# A nanobody against Integron from Aurantiacibacter gangjinensis

Our target was the protein listed as Integron from Aurantiacibacter gangjinensis, or possibly one domain of it: MLVAPGVAAHDPADAQPVMIGLDGPNLDACGGYGEVDPLDPDGDNFLAVRAAPTTRSSIMDRIHTGQGLLFCDVDGDWVGVVYRGEGQDDWDCGTNINLPEPREYHGPCRHGWVHGDYVTLLIG

The starting nanobody, numbered straight along its chain rather than by an antibody scheme, was: EVQLVESGGGLVQAGGSLRLSCAASGFTISGKKTTWYRQAPGKEREWVAAIRSDGSTYYADSVKGRFTISRDNSKNTVYLQMNSLKPEDTAVYYCNVFVLTSSRRINSYWGQGTQVTVSS

Computed backbone of the complex, before any changes:
């Protein structure tokens, strides 16, 4: 059957996993710790955590000024982060380990992509 | 060698003005988020102002309307113009530049700081 004219392009946003262990097997699986910058209370007043490193991907979470973030991955201007959600302040995200090879993050903590303009690296 | 050097601090009377500079060498400051922080003795480091990769700016409420951050790419320098200074602005001021590299590494560069002292 012939393809009809004007077939629409595929939906633009697929998930991209946050990788851990990128700094090599002798370092922690996520090398940095930081937090969300002060956000404008008269604007959106949140930072979107996205499924992929693009504003075209789904918002997986909304986080706020001062939220602590493990900085694990980078893609362009975006940082792949792992973090504790509400009620998870004591959780071990499983990133204080050495990995023989990089792998996708599948631990118990929240994760996704944030734009680097709205976060600050504090340690690492 | 990568360096950030803050300058322009000093002693100034309340109501006065100072302009701080954060000069970068060893990398290009254009298109990179730069943030000013300050730390007074015995206090935690305080976020003051940022200029983002696209040139947009944001300020802490305590300095909004008095401080202006700007970037001069031709001089590889970020400035903090501080007007209407108050004794509570007394601190060491630090600049920070956030760099995301093609090697998937996250780098953050800090200067050594410049002292600002505001007398009443």
């Amino acid at each position: 059957m012939l393809v009809a004219p004007g077939v629409a392009a595929h939906d633009p946003a697929d998930a991209q996993p946050v990788m851990i262990g990128l700094d090599g097997p002798n370092l922690d699986a996520c090398g940095g710790y930081g937090e969300v910058d002060p956000l404008d209370p008269d604007g959106d007043n949140f930072l979107a955590v996205r499924a992929a490193p693009t504003t075209r991907s789904s918002i997986m979470d909304r986080i706020h000024t001062g939220q602590g973030l493990l900085f694990c991955d980078v893609d362009g201007d975006w940082v792949g982060v792992v973090y504790r959600g509400e009620g998870q302040d004591d959780w071990d995200c499983g990133t204080n380990i050495n990995l023989p090879e990089p792998r996708e993050y599948h631990g118990p903590c929240r994760h996704g992509w944030v734009h680097g303009d709205y976060v600050t690296l504090l340690i690492g | 060698e990568v360096q950030l050097v803050e300058s322009g601090g000093g002693l100034v009377q309340a109501g006065g003005s100072l302009r701080l500079s954060c000069a970068a060498s060893g990398f290009t400051i254009s298109g990179k988020k730069t943030t000013w922080y300050r730390q007074a003795p015995g206090k935690e480091r305080e976020w003051v102002a940022a200029i983002r990769s696209d040139g947009s700016t944001y300020y802490a409420d305590s300095v909004k309307g008095r401080f202006t951050i700007s970037r001069d790419n031709s001089k590889n320098t970020v400035y903090l113009q501080m007007n209407s200074l108050k004794p509570e602005d007394t601190a060491v001021y630090y600049c920070n530049v956030f760099v995301l590299t093609s090697s998937r590494r996250i780098n953050s560069y800090w200067g050594q700081g410049t002292q600002v002292t505001v007398s009443s």

Nothing was measured at the bench; the structures and the effects on binding were all computed.

## CDR3 and the hydrophobic patch

Let's begin with F98->L, in the binder's CDR3. The phenylalanine lay against the target's F71, V79, G116, V119 and L121. The calculation favored this design, and it became the current lead.

Leucine touched only G116. Elsewhere, the binder's W47 reached target D37 and its S108 hydrogen-bonded to the backbone of target L121, while its K33 lost a bond to the backbone of target D117. Perhaps the smaller side chain let the surrounding surfaces settle together.

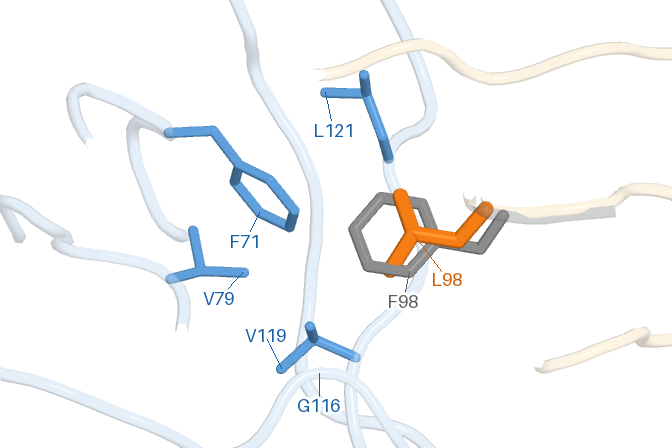
F98->L is shown with the old side chain in gray, the new one in orange, and target residues F71, V79, G116, V119 and L121 in blue. The close-ups each come from a single predicted structure, whose polar contacts are dashed; the text follows the consensus of the predictions, so the two can differ.

## CDR2 and the end of CDR3

The next design paired R52->Y in CDR2 with S108->M in CDR3. The arginine had rested on the target's D117 and Y118, and the serine had touched target L121 and bonded to its backbone. The pair was predicted to bind far worse than the current lead. It could not be placed reliably on the target, so there were no contacts to tell us which change was responsible.

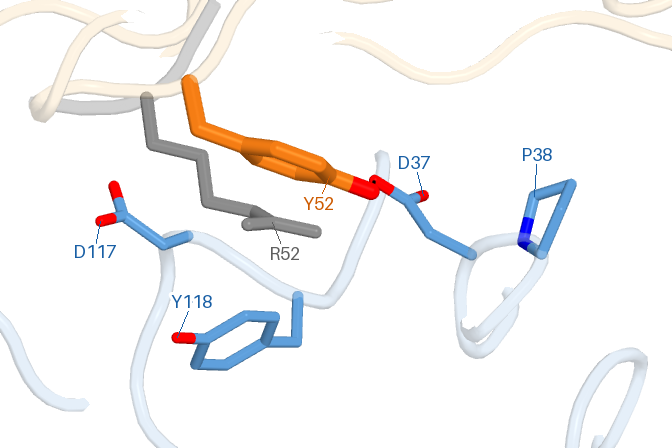
Here is R52->Y, with target residues D37, P38, D117 and Y118.

Then came R52->L with S53->T, replacing that same arginine and its CDR2 neighbor, a serine that hydrogen-bonded to target D117 through both backbone and side chain. This design was strongly disfavored by the calculation, again with no dependable binding geometry. Both pairs had removed R52, which made it a suspect, though neither isolated it.

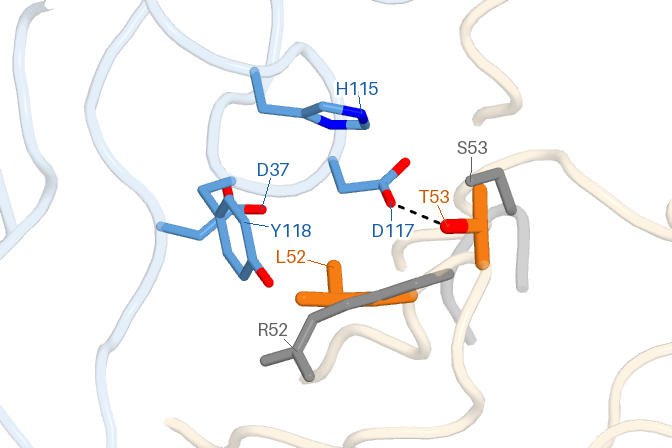
R52->L and S53->T appear beside the target's D37, H115, D117 and Y118.

Farther along CDR2, Y58->R replaced a tyrosine that lay across the target's loop at P38, L39 and D40, bonding to the L39 backbone. Predicted binding was about the same, and the current lead stayed. Arginine kept the bond and touched D40, but formed no salt bridge with it.

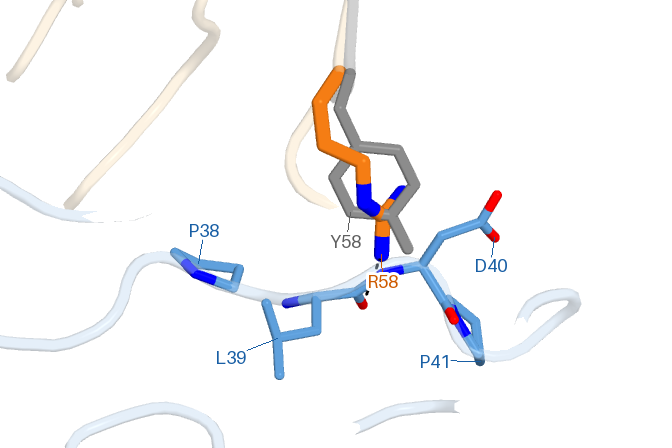
Y58->R is shown against target residues P38 to P41.

Now consider S53->T together with S108->A. These serines had hydrogen-bonded to the target's D117 and its L121 backbone, respectively. The design was expected to be a stronger binder, and both changes joined L98 in the current lead.

Threonine kept the bonds to D117 and added some packing. Alanine still touched L121, whose backbone now bonded to the binder's N96. The binder's W110 also gained a bond to the backbone of target L122, and its I106 reached target D73, although its Y37 lost a bond to target T120. A smaller residue at 108 may have let that target strand sit closer, but this design alone could not divide the credit.

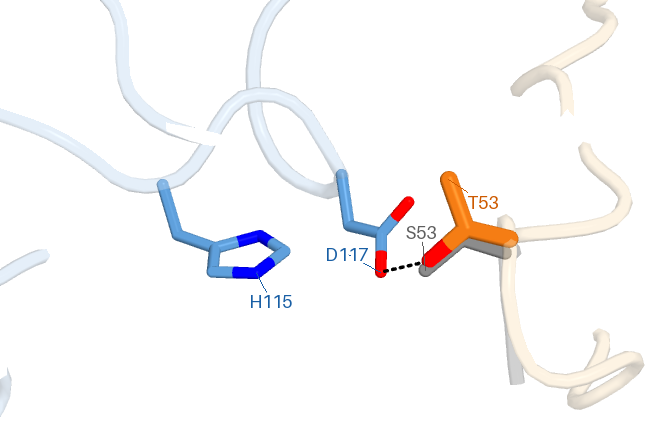
This view shows S53->T with the target's H115 and D117.

R52->L then came by itself, removing the arginine that rested on target D117 and Y118. It was expected to hurt badly and was not kept. Leucine held on to D117 but lost Y118, and among other shifts the binder's Y58 slipped off target P38. Arginine's reach, and its positive charge beside an aspartate, probably suited this spot. Neither leucine nor tyrosine offered that combination.

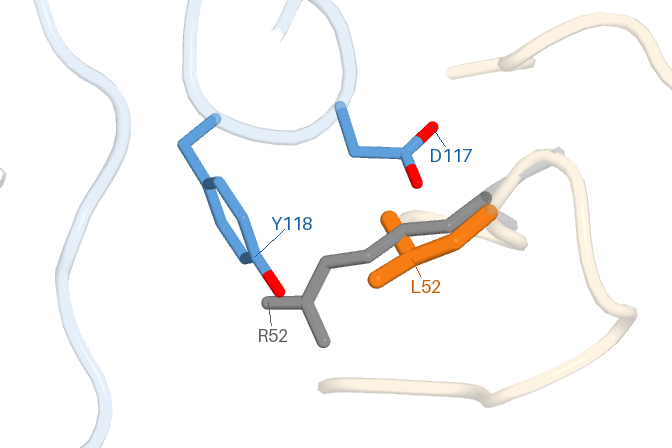
R52->L is drawn with target residues D117 and Y118.

Y58->R returned on the updated lead, where the tyrosine still covered target P38, L39 and D40. The calculation had no real preference, so tyrosine stayed. Arginine again bonded to the L39 backbone and touched D40. A salt bridge also appeared between binder R105 and target D23, with no evident net benefit.

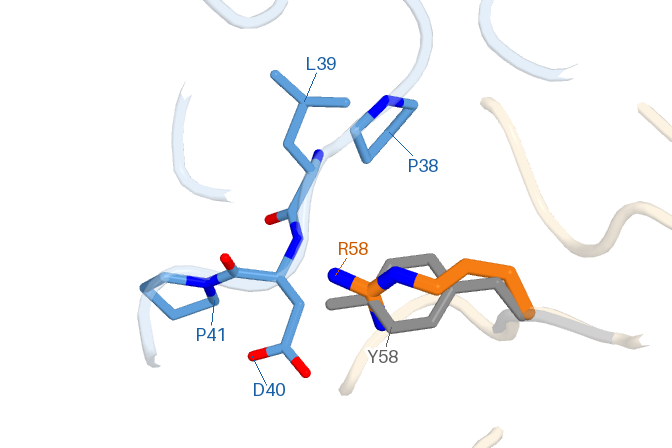
Y58->R appears beside the target's P38, L39, D40 and P41.

What about Y58->K, replacing the same ring on the same target loop? This design was predicted to bind about as well as the current lead, which it did not replace. Lysine touched only L39, suggesting that broad coverage of the loop was dispensable.

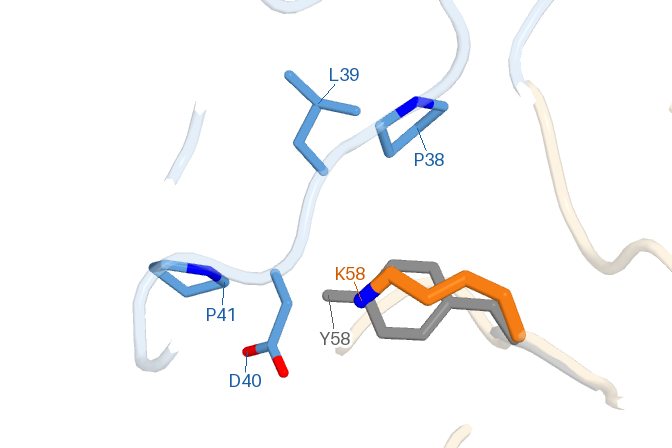
Here is Y58->K, with target residues P38 to P41.

## The middle of CDR3

The change I106->A shortened a CDR3 side chain that contacted the target's F71, D73, V74 and L121. This design was predicted to bind better, and A106 entered the current lead.

Alanine only grazed the target's F71, V74, L121 and G124, while the bridge from binder R105 to target D23 appeared again. Giving up hydrophobic contact usually costs something, so the contacts did not readily explain the gain. Less bulk may have let the loop lie more comfortably.

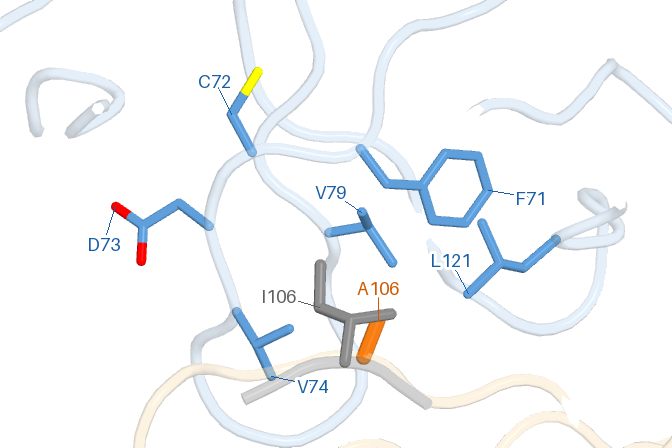
I106->A is shown among target residues including F71, D73, V74 and L121.

Next door, R105->K replaced the arginine making that bridge to target D23. It was expected neither to help nor to hurt, and arginine stayed. Lysine kept the charge but merely brushed the target's D23 and V74, so the bridge was probably not what had made A106 useful.

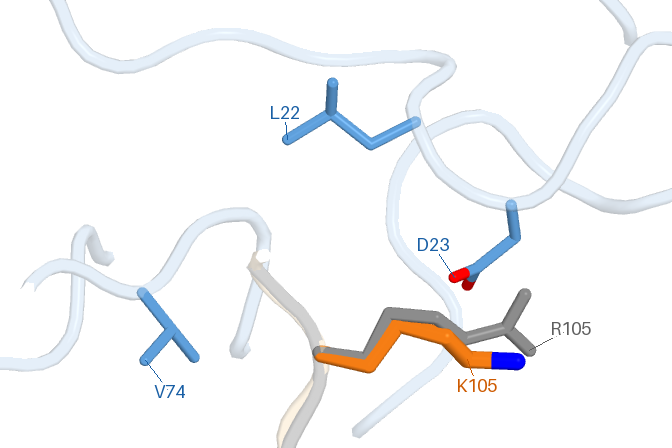
This view shows R105->K with the target's L22, D23 and V74.

## Around the target's D117 and V79

Back in CDR2, T53->S undid an earlier change, at a threonine that both bonded to and pressed against target D117. Predicted binding hardly moved, and the current lead kept threonine. Serine preserved the hydrogen bonds and lost only the packing. That pointed to S108->A as the likelier source of the earlier pair's gain.

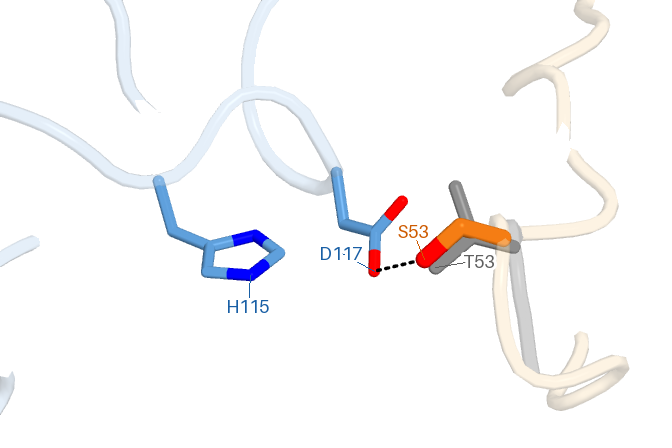
T53->S is drawn with target residues H115 and D117.

The following design combined K33->H in CDR1 with L98->Y in CDR3. On the target, the lysine formed a salt bridge with D37, touched D117, and hydrogen-bonded to T120 and the V119 backbone; the leucine now touched G116 and L121. The calculation disfavored the pair, and neither change was kept.

Histidine bonded to the target's D37 and its D117 and V119 backbones, but the salt bridge and the T120 bond were gone. Tyrosine bonded to the target's G116 and V119 backbones and lay along V119, T120 and L121. The cost could have come from losing the charge at 33, from returning a ring to 98, or both.

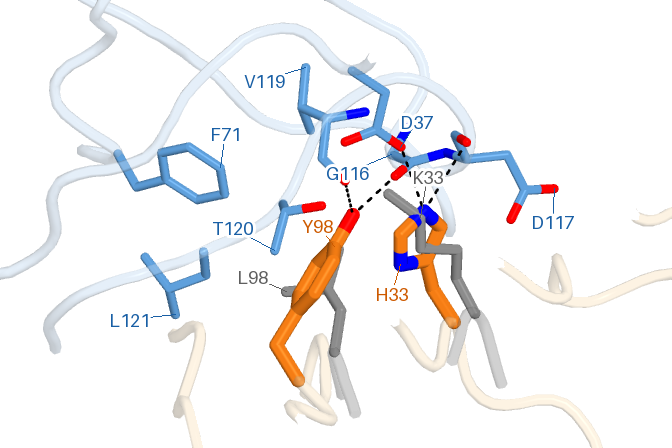
K33->H and L98->Y appear with target residues including D37, G116, D117, V119 and T120.

L100->I altered a CDR3 leucine nestled against the target's V74, D77 and V79. The result was expected to be a weaker binder, so leucine stayed. Isoleucine kept V74 and D77 but lost V79. The two side chains are the same size, so branching nearer the backbone probably spoiled the fit.

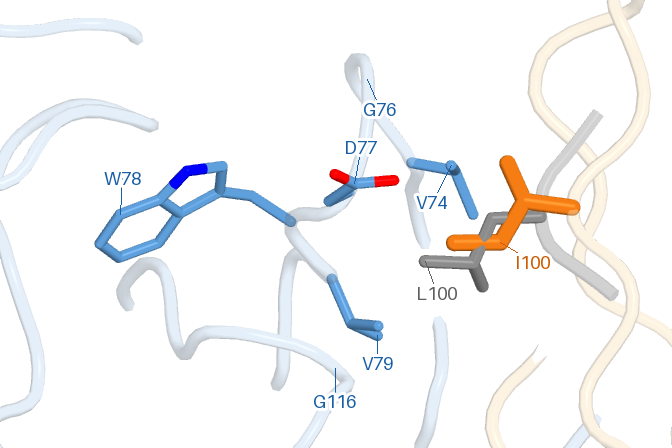
Here is L100->I, with target residues including V74, D77 and V79.

## CDR2 and the target's loops

With Y58->W, a larger ring replaced the tyrosine that spanned target P38 to D40 and bonded to the L39 backbone. The calculation rated the two about equally, leaving the current lead in place. Tryptophan lay on L39 and D40 and bonded to the P38 backbone instead, apparently an even trade.

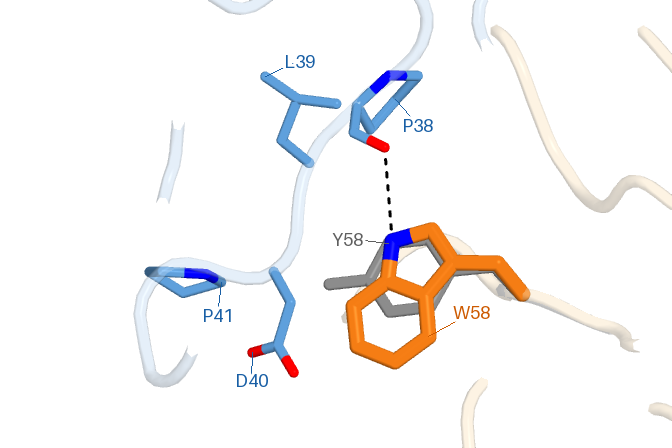
Y58->W is shown against target residues P38 to P41.

Another design joined T53->G with Y58->R, replacing the threonine on target D117 and the tyrosine on target P38 to D40. Expected binding was essentially unchanged, and neither change was carried forward. Glycine kept the backbone bond to D117, R58 bonded to the L39 backbone and touched D40, and the binder's R52 gained a bond to the D117 backbone. The side chain at 53 seemed optional, at least in this setting.

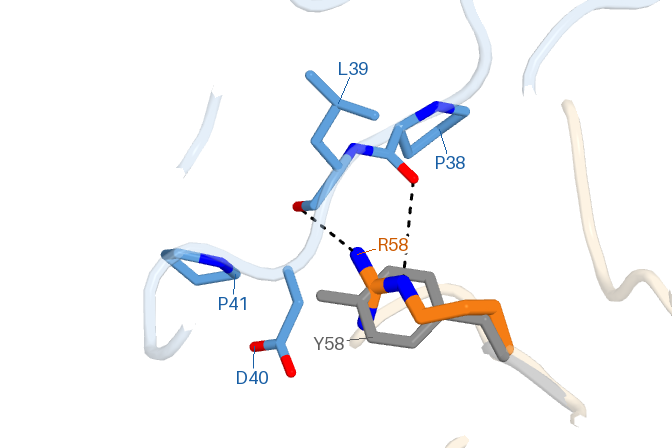
Y58->R is drawn with the target's P38, L39, D40 and P41.

D54->V removed a CDR2 aspartate whose negative charge sat close to that of target D117. It was predicted to make little difference, and aspartate stayed. Valine made no lasting contact with the target. Perhaps the repulsion had been mild, softened by water or by the binder's nearby R52.

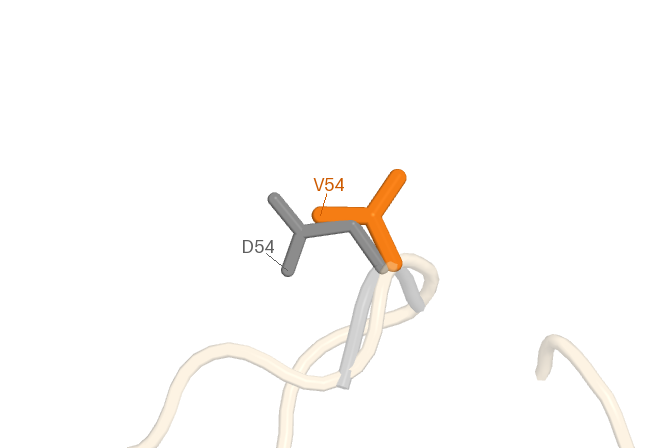
D54->V is shown with no target residue near enough to draw.

## What this target wanted

The best design overall carried F98->L, S53->T, I106->A and S108->A. Its interface was modelled with confidence, and it was predicted to bind far better than the starting nanobody.

Its sequence was: EVQLVESGGGLVQAGGSLRLSCAASGFTISGKKTTWYRQAPGKEREWVAAIRTDGSTYYADSVKGRFTISRDNSKNTVYLQMNSLKPEDTAVYYCNVLVLTSSRRANAYWGQGTQVTVSS

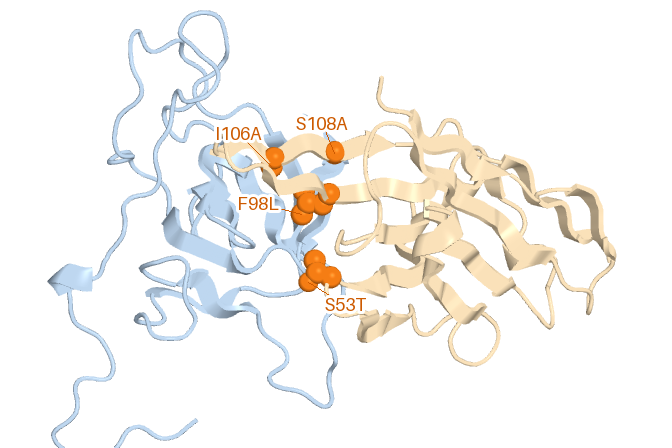
The whole final complex shows the target in pale blue and the binder in pale orange, with side chains that differ from the start as orange spheres.

So what should we take away? Facing the target's hydrophobic strands, the predictions favored restraint in CDR3: leucine over phenylalanine at 98, alanine at 106, and probably alanine at 108, with the binder's N96 and W110 bonding to the target's backbone. At 100 they favored leucine, which reached target V79.

Facing the acidic loops, they favored arginine at binder position 52, against target D117 and Y118. They may also have favored lysine at 33, bridging to target D37, though it was never changed alone. Binder position 53 accepted small residues, 54 accepted valine, and 58 took aromatic or positive side chains alike.

Above all, the predictions argued against replacing R52. They also argued against isoleucine at 100, and against assuming that a side chain touching more of the target must be the better choice.